Student: The target is a GCN5-like N-acetyltransferase from Bacillota: MRGLKGKTEVALSGKIDEADLKEILAEHDLAVRGDVSDYVVLKIDGRLCAAGRLVLSGRNCFHLEVFGVRGELRGRGIGGLLLSEIIKRPWKYCREAEGGGDYKSYRLTTVARGGAAGFYEKHGFRAFSFAALPPPYNTQCDDCPDRETCRPLPMVLEKER

The starting antibody Fv, numbered sequentially along each chain, is: VH: EVKLLESGGGLVQPGGSLKLSCAASGFTFSDYTMNWVRQAPGKGLEWIGEILAFSGTTNYTPSLKDKFIISRDNAKNTLYLQMIKVRSEDTALYYCVRYDPYSLAFDSWGQGTLVTVSA VL: QAVVTQESALTTSPGETVTLTCRSSTGAVTDVNAANWVQEKPDHLFTGLIGGTSNRVPGVPARFSGSLIGDKAALTITGAQTEDEAIYFCALRYFNAWVFGGGTKLTVL

Folding the sequences together gives this model.
Amino acid sequence: MRGLKGKTEVALSGKIDEADLKEILAEHDLAVRGDVSDYVVLKIDGRLCAAGRLVLSGRNCFHLEVFGVRGELRGRGIGGLLLSEIIKRPWKYCREAEGGGDYKSYRLTTVARGGAAGFYEKHGFRAFSFAALPPPYNTQCDDCPDRETCRPLPMVLEKER
Amino acid sequence: EVKLLESGGGLVQPGGSLKLSCAASGFTFSDYTMNWVRQAPGKGLEWIGEILAFSGTTNYTPSLKDKFIISRDNAKNTLYLQMIKVRSEDTALYYCVRYDPYSLAFDSWGQGTLVTVSA
Amino acid sequence: QAVVTQESALTTSPGETVTLTCRSSTGAVTDVNAANWVQEKPDHLFTGLIGGTSNRVPGVPARFSGSLIGDKAALTITGAQTEDEAIYFCALRYFNAWVFGGGTKLTVL
């Protein structure tokens, strides 16, 4: 974080962000899912540095479907800045919840991959059950040939305001 | 083979303090959330708290929060429990317990160390 | 604070199927509670059996299975054996804490 310079902005994406979103997601072996405007992005001086996709997955339940930081910018605390803002106000960064009510309590889930469990744990997530994830995420890894090498770990953060 | 060995139990006076240790071996200690659980004589199990693997965040049974401090030293593969201002109801066997994030289970237990609080 | 309730005692016979239950005072038990089952044998020998409702700890015999039945977590022993005579504790996760039940003494005769 001490290496960050410039004005940081976290907001929902727009069409102008499409090319940058595709670059970041490709580094994580992901395509853009759904509308390109459904992403939460972190920009520093207008430069898109990190992105995620937050889905409303049930009553007061959000799933972080996609999360990634530009490869050349990793290790500078950028992911933590984005994740912290998402955790604080997930309804602000989820189009399905945009303009929604006050969330006195909520659950945020994700599936950590490639050794990312420690990153999420540092932000208050803990190990969780695939069976407890909302569909379709509860079965997303059932038939994946990379499961043994990726070692996906479902994780949960539960917050009460 | 996963091994957990508690130590530091013994006789302590009410109002005193005591620090328990748990030596871990047979696994990468720094990768696991660790727990303390106790069992008073003739009673069931009571979860005291946990310390998370990567963040070192501690969580406690709410009623016990001010009585115990959980810490870990990953370089020494050791889990600690600091007991503060002990009372007679703190007499128990104290267990070091590993939590496996994939099975979501308390999968490995030590044999316990006895703390006796008597006037 | 939540209260976790178990049968105080159950009796079964070798070869029979027995089900132990774990009830939450706060409502239905779900996979979010990550139900755990732990076996205590003499003298204070504890073995983890099940976590996350149904995930068997490696090395635990296949006759032990975990599930949700109605509003409760359940441990089913299919084909009980005499060495299964023990005390069985469940634990449920609530927010950032675990709560253990009082334990079920299983007698196999």

Tutor: All structures and binding effects here are computed predictions, not measurements.

Student: Heavy-chain L52 rests against target E121. Does L52Q strengthen the binder's hold?

Tutor: Yes, predicted binding strengthens, and this becomes the parent sequence. Glutamine touches the same residue, so the contacts don't explain the gain.

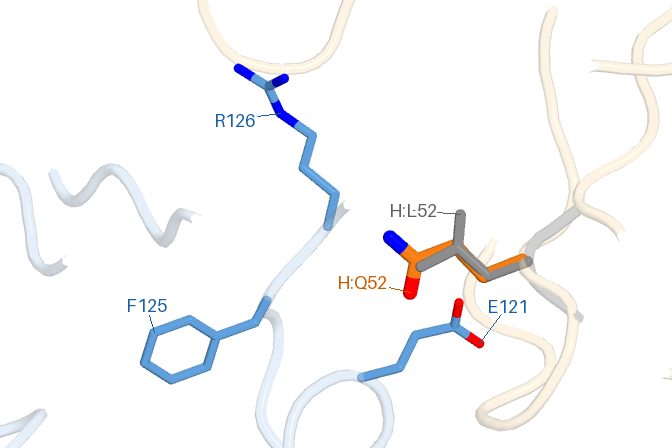
Heavy-chain L52Q, with the old side chain gray, the new one orange, and target E121, F125 and R126 blue. These views use one predicted model apiece and draw its polar contacts as dashes; some don't hold up in repeat predictions, and the text doesn't count them.

Student: Heavy-chain S55 touches target K122 and makes a backbone hydrogen bond to E121; light-chain D31 touches target A131 and A132. Is complex formation favoured by S55L with D31E?

Tutor: It is strongly disfavoured in the prediction. Position 55 loses its hydrogen bond while the other contacts persist, so leucine may be the problem, though neither change is tested alone.

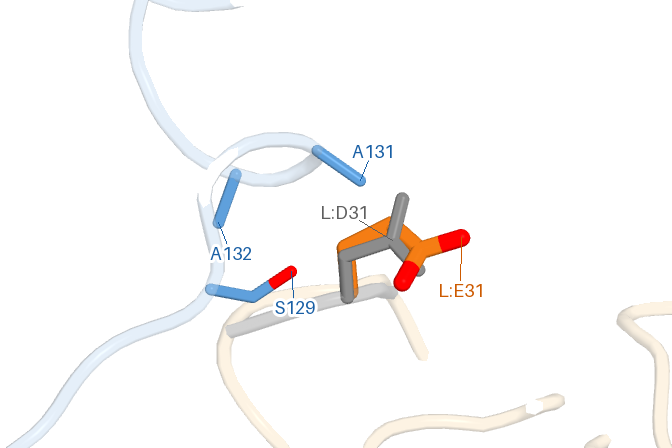
Light-chain D31E with target S129, A131 and A132.

Student: Heavy-chain Q52 touches target E121, heavy-chain Y102 meets target R151 and L153, and light-chain V32 meets target R107 and F128. Does combining Q52K, Y102E and V32Q enhance binding?

Tutor: No, it sharply reduces predicted binding. No reliable bound arrangement emerges, leaving the cause unclear.

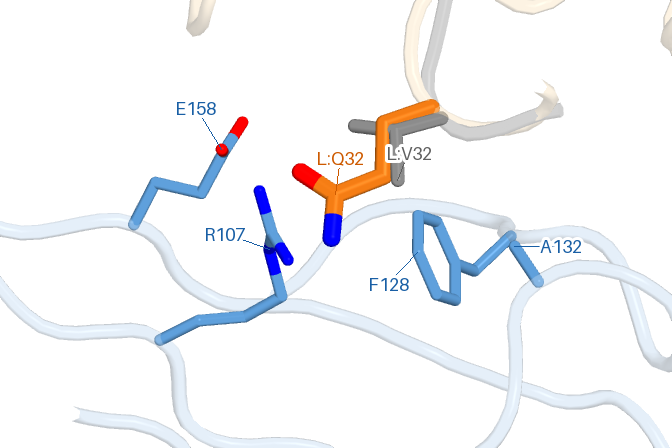
Light-chain V32Q, overlaid on the parent's pose, with target R107, F128, A132 and E158.

Student: Does the binder attach better with heavy-chain Y102R and light-chain V32I and Y94H? Y102 hydrogen-bonds to target R151's backbone, while Y94 has no stable contact.

Tutor: Yes, it is predicted to attach better, and all three changes enter the parent sequence. Arginine hydrogen-bonds to the backbones of target R151 and P152, despite R151's positive charge. The larger isoleucine adds contacts with target V156 and E158 and a backbone hydrogen bond to R126. Either could contribute, while histidine stays unengaged. Contacts also shift elsewhere: heavy-chain F54 trades target G118 for A117 and L153.

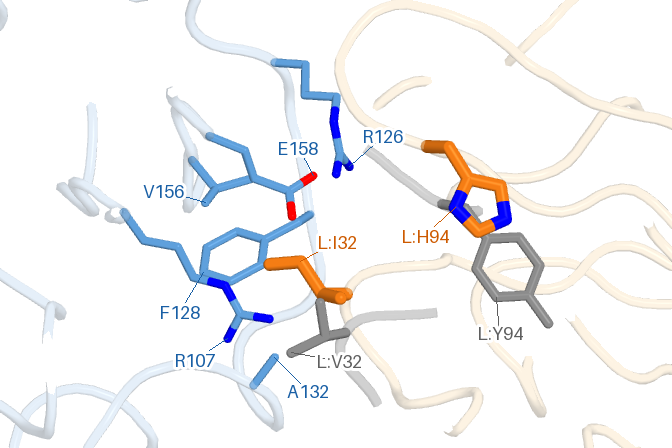
Light-chain V32I and Y94H with target R107, R126, F128, A132, V156 and E158.

Student: Heavy-chain R102 now engages target R151, P152 and L153. Does R102N make the binder less sticky?

Tutor: Yes, less sticky, as modelled. Asparagine keeps none of those contacts, probably because it is too short.

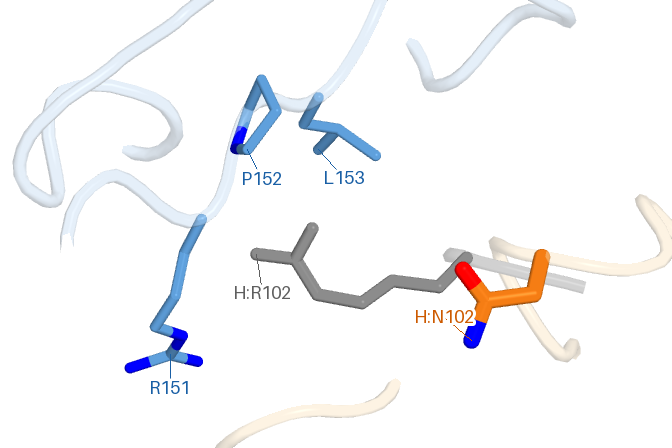
Heavy-chain R102N with target R151, P152 and L153.

Student: Light-chain D31 only grazes target S129 and A132. True or false: D31R, with heavy-chain R102G replacing that same arginine, would cost binding.

Tutor: True, much predicted binding is lost. Light-chain R31 touches target A132, but glycine makes no lasting contact. Lost reach at 102 probably matters again, although D31R may share the blame.

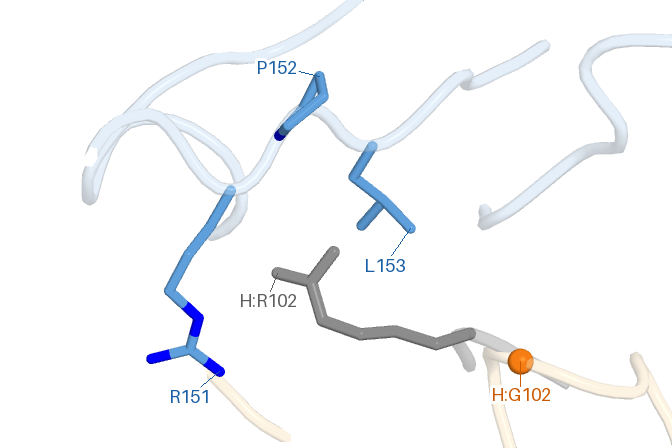
Heavy-chain R102G with target R151, P152 and L153.

Student: Heavy-chain Q52 touches target E121, and light-chain I32 lies against target R107, F128, V156 and E158. Does Q52L with I32F strengthen the hold?

Tutor: No, predicted binding stays roughly where it was, so the parent sequence stands. Leucine still touches target E121, and phenylalanine exchanges target E158 for A132. The ring seems to fit, though opposing effects could cancel.

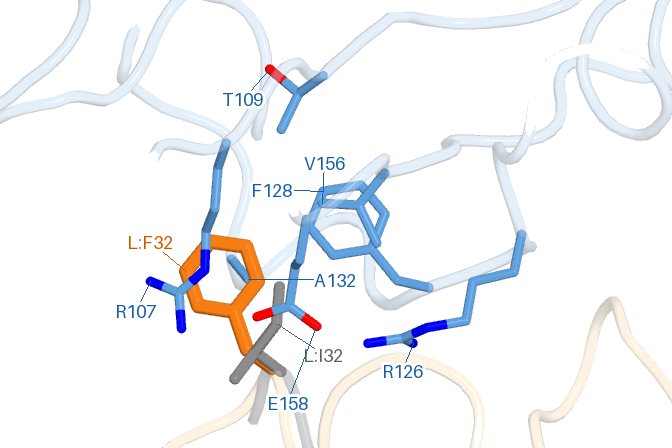
Light-chain I32F with target R107, R126, F128, A132, V156 and E158.

Student: Heavy-chain F54 contacts target A117, E121 and L153, and heavy-chain L104 covers target A127, F128 and S129. Do F54M and L104V together favour or disfavour the complex?

Tutor: They heavily disfavour it in the model. Methionine keeps the backbone hydrogen bond to target E121 but loses the ring's packing, and the shorter valine misses target A127. Both losses plausibly leave less nonpolar surface buried.

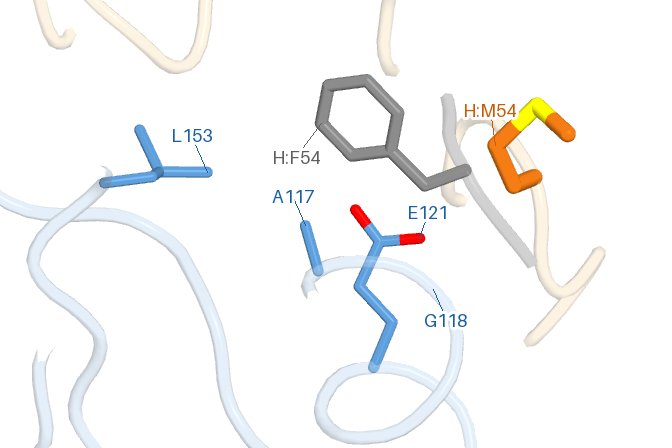
Heavy-chain F54M with target A117, G118, E121 and L153.

Student: Light-chain F95 lies along target E158, K159 and E160, with backbone hydrogen bonds to R126 and E158. Does F95D enhance binding alongside heavy-chain F54Y and light-chain I32Y, at the packing sites just discussed?

Tutor: No, computed binding falls. Both tyrosines keep much of the earlier packing, but aspartate loses phenylalanine's contacts and puts a negative charge beside target E158. Repulsion and lost packing are likely contributors.

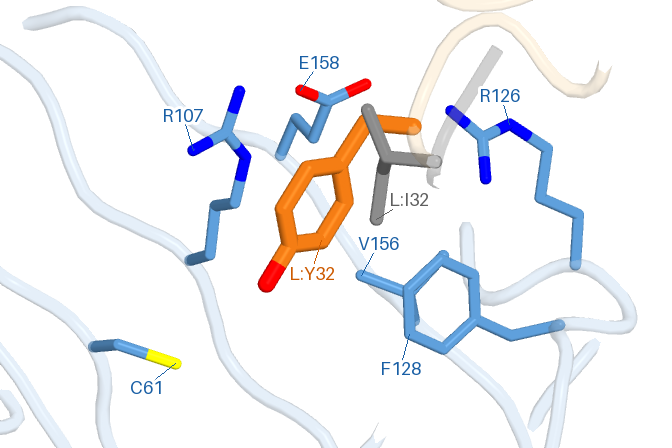
Light-chain I32Y with target R107, R126, F128, V156 and E158.

Student: Heavy-chain S55 nestles against target G118, E121 and K122, hydrogen-bonding to E121. Is attachment better after S55R, with light-chain F95Y altering the ring beside target E158?

Tutor: No, the mutant is expected to attach far less well, and it cannot be placed with confidence. Both mutants enlarging serine fare badly, suggesting little room against this target helix, but each carries another change.

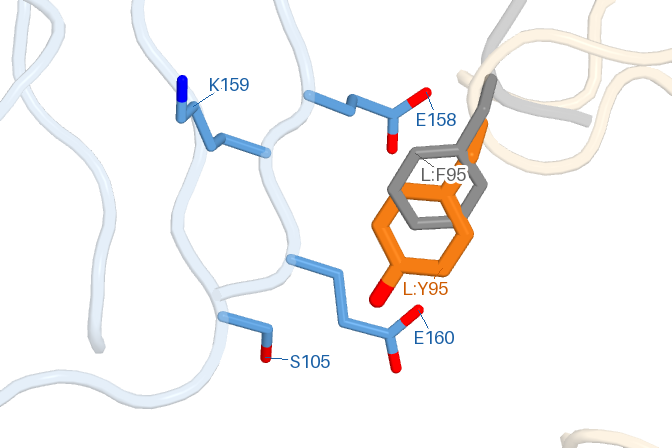
Light-chain F95Y with target S105, E158, K159 and E160.

Student: Heavy-chain Q52 meets target E121, and heavy-chain L104 spans target A127 to S129. Is the binder less sticky with Q52R and L104N?

Tutor: Yes, far less sticky by prediction. There is no dependable structure to interpret. Polar asparagine may suit leucine's largely nonpolar patch poorly, or arginine may fit badly despite the nearby glutamate.

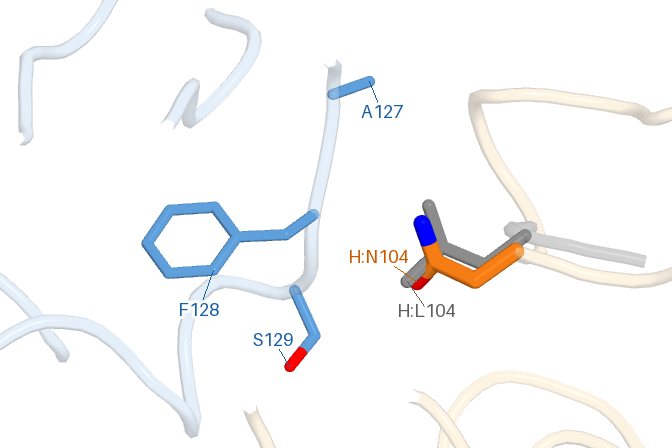
Heavy-chain L104N with target A127, F128 and S129.

Student: Heavy-chain A105 has no consistent target contact, while heavy-chain Q52 still touches target E121. True or false: Q52L with A105E would cost binding.

Tutor: False; it gains predicted binding and becomes the parent sequence. Leucine touches target E121 and the new glutamate makes no steady contact, so the contacts offer no explanation. Since glutamine earlier beats leucine, A105E may be responsible, but it is never tested alone.

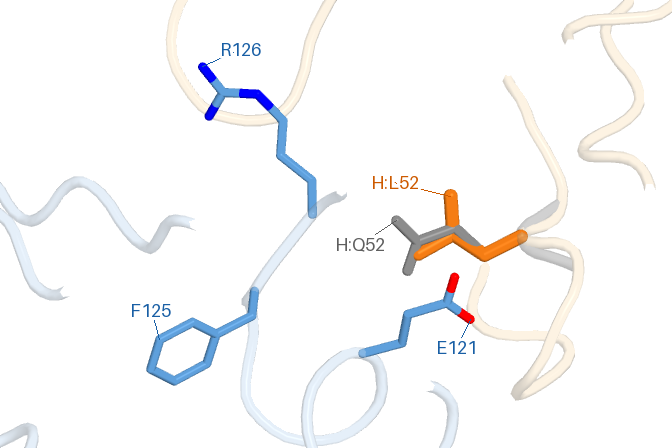
Heavy-chain Q52L with target E121, F125 and R126.

Student: Heavy-chain L52 is back against target E121. Does L52F strengthen the hold?

Tutor: No, modelled binding is about the same, and leucine stays. The ring also reaches target R126, apparently to little benefit.

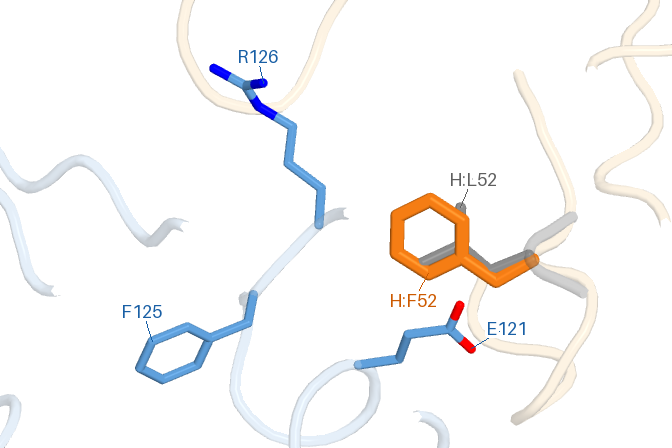
Heavy-chain L52F with target E121, F125 and R126.

Student: Heavy-chain A53 just brushes target E121. Is complex formation favoured or disfavoured by A53D?

Tutor: Disfavoured, by prediction. Aspartate sits near target E121 and probably repels it, and heavy-chain R102 loses its contacts with target R151.

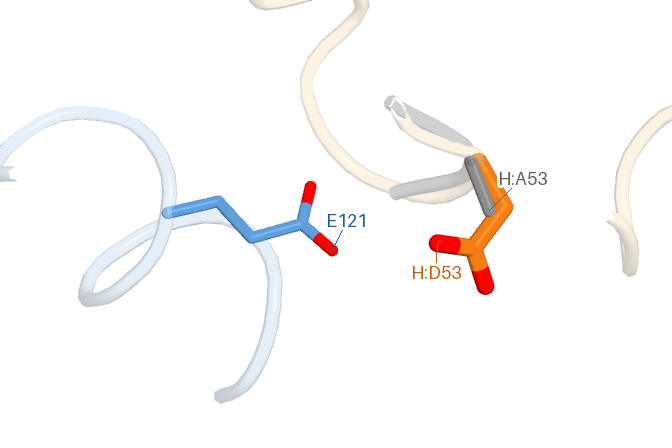
Heavy-chain A53D with target E121.

Student: Which design is best overall?

Tutor: The one carrying heavy-chain Y102R and A105E with light-chain V32I and Y94H. Its interface is confidently modelled, and it is predicted to bind far better than the start: VH: EVKLLESGGGLVQPGGSLKLSCAASGFTFSDYTMNWVRQAPGKGLEWIGEILAFSGTTNYTPSLKDKFIISRDNAKNTLYLQMIKVRSEDTALYYCVRYDPRSLEFDSWGQGTLVTVSA VL: QAVVTQESALTTSPGETVTLTCRSSTGAVTDINAANWVQEKPDHLFTGLIGGTSNRVPGVPARFSGSLIGDKAALTITGAQTEDEAIYFCALRHFNAWVFGGGTKLTVL

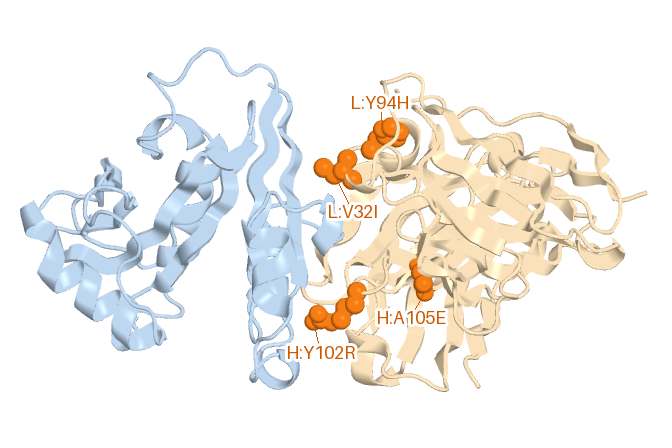
The final complex, with the target pale blue, the binder pale orange, and side chains differing from the start as orange spheres.

Student: What does this target want from a binder?

Tutor: On the heavy chain, the predictions favour phenylalanine at 54 and a small, hydrogen-bonding serine at 55 against the target's E121 helix. They also favour arginine at 102, long enough to reach the backbone of target R151 and P152, and leucine at 104 across target A127 to S129. Heavy-chain 52 accepts leucine, glutamine or phenylalanine, and glutamate at 105 may help.

On the light chain, they favour a sizeable hydrophobic residue such as isoleucine at 32, against target R107, and phenylalanine at 95, along target E158 and E160.

They argue against shortening heavy-chain 102 or putting aspartate at heavy-chain 53, beside target E121. Less certainly, because the changes come in combinations, they disfavour aspartate at light-chain 95 and, on the heavy chain, positive charge at 52, losing the ring at 54, bulk at 55, and smaller or polar residues at 104.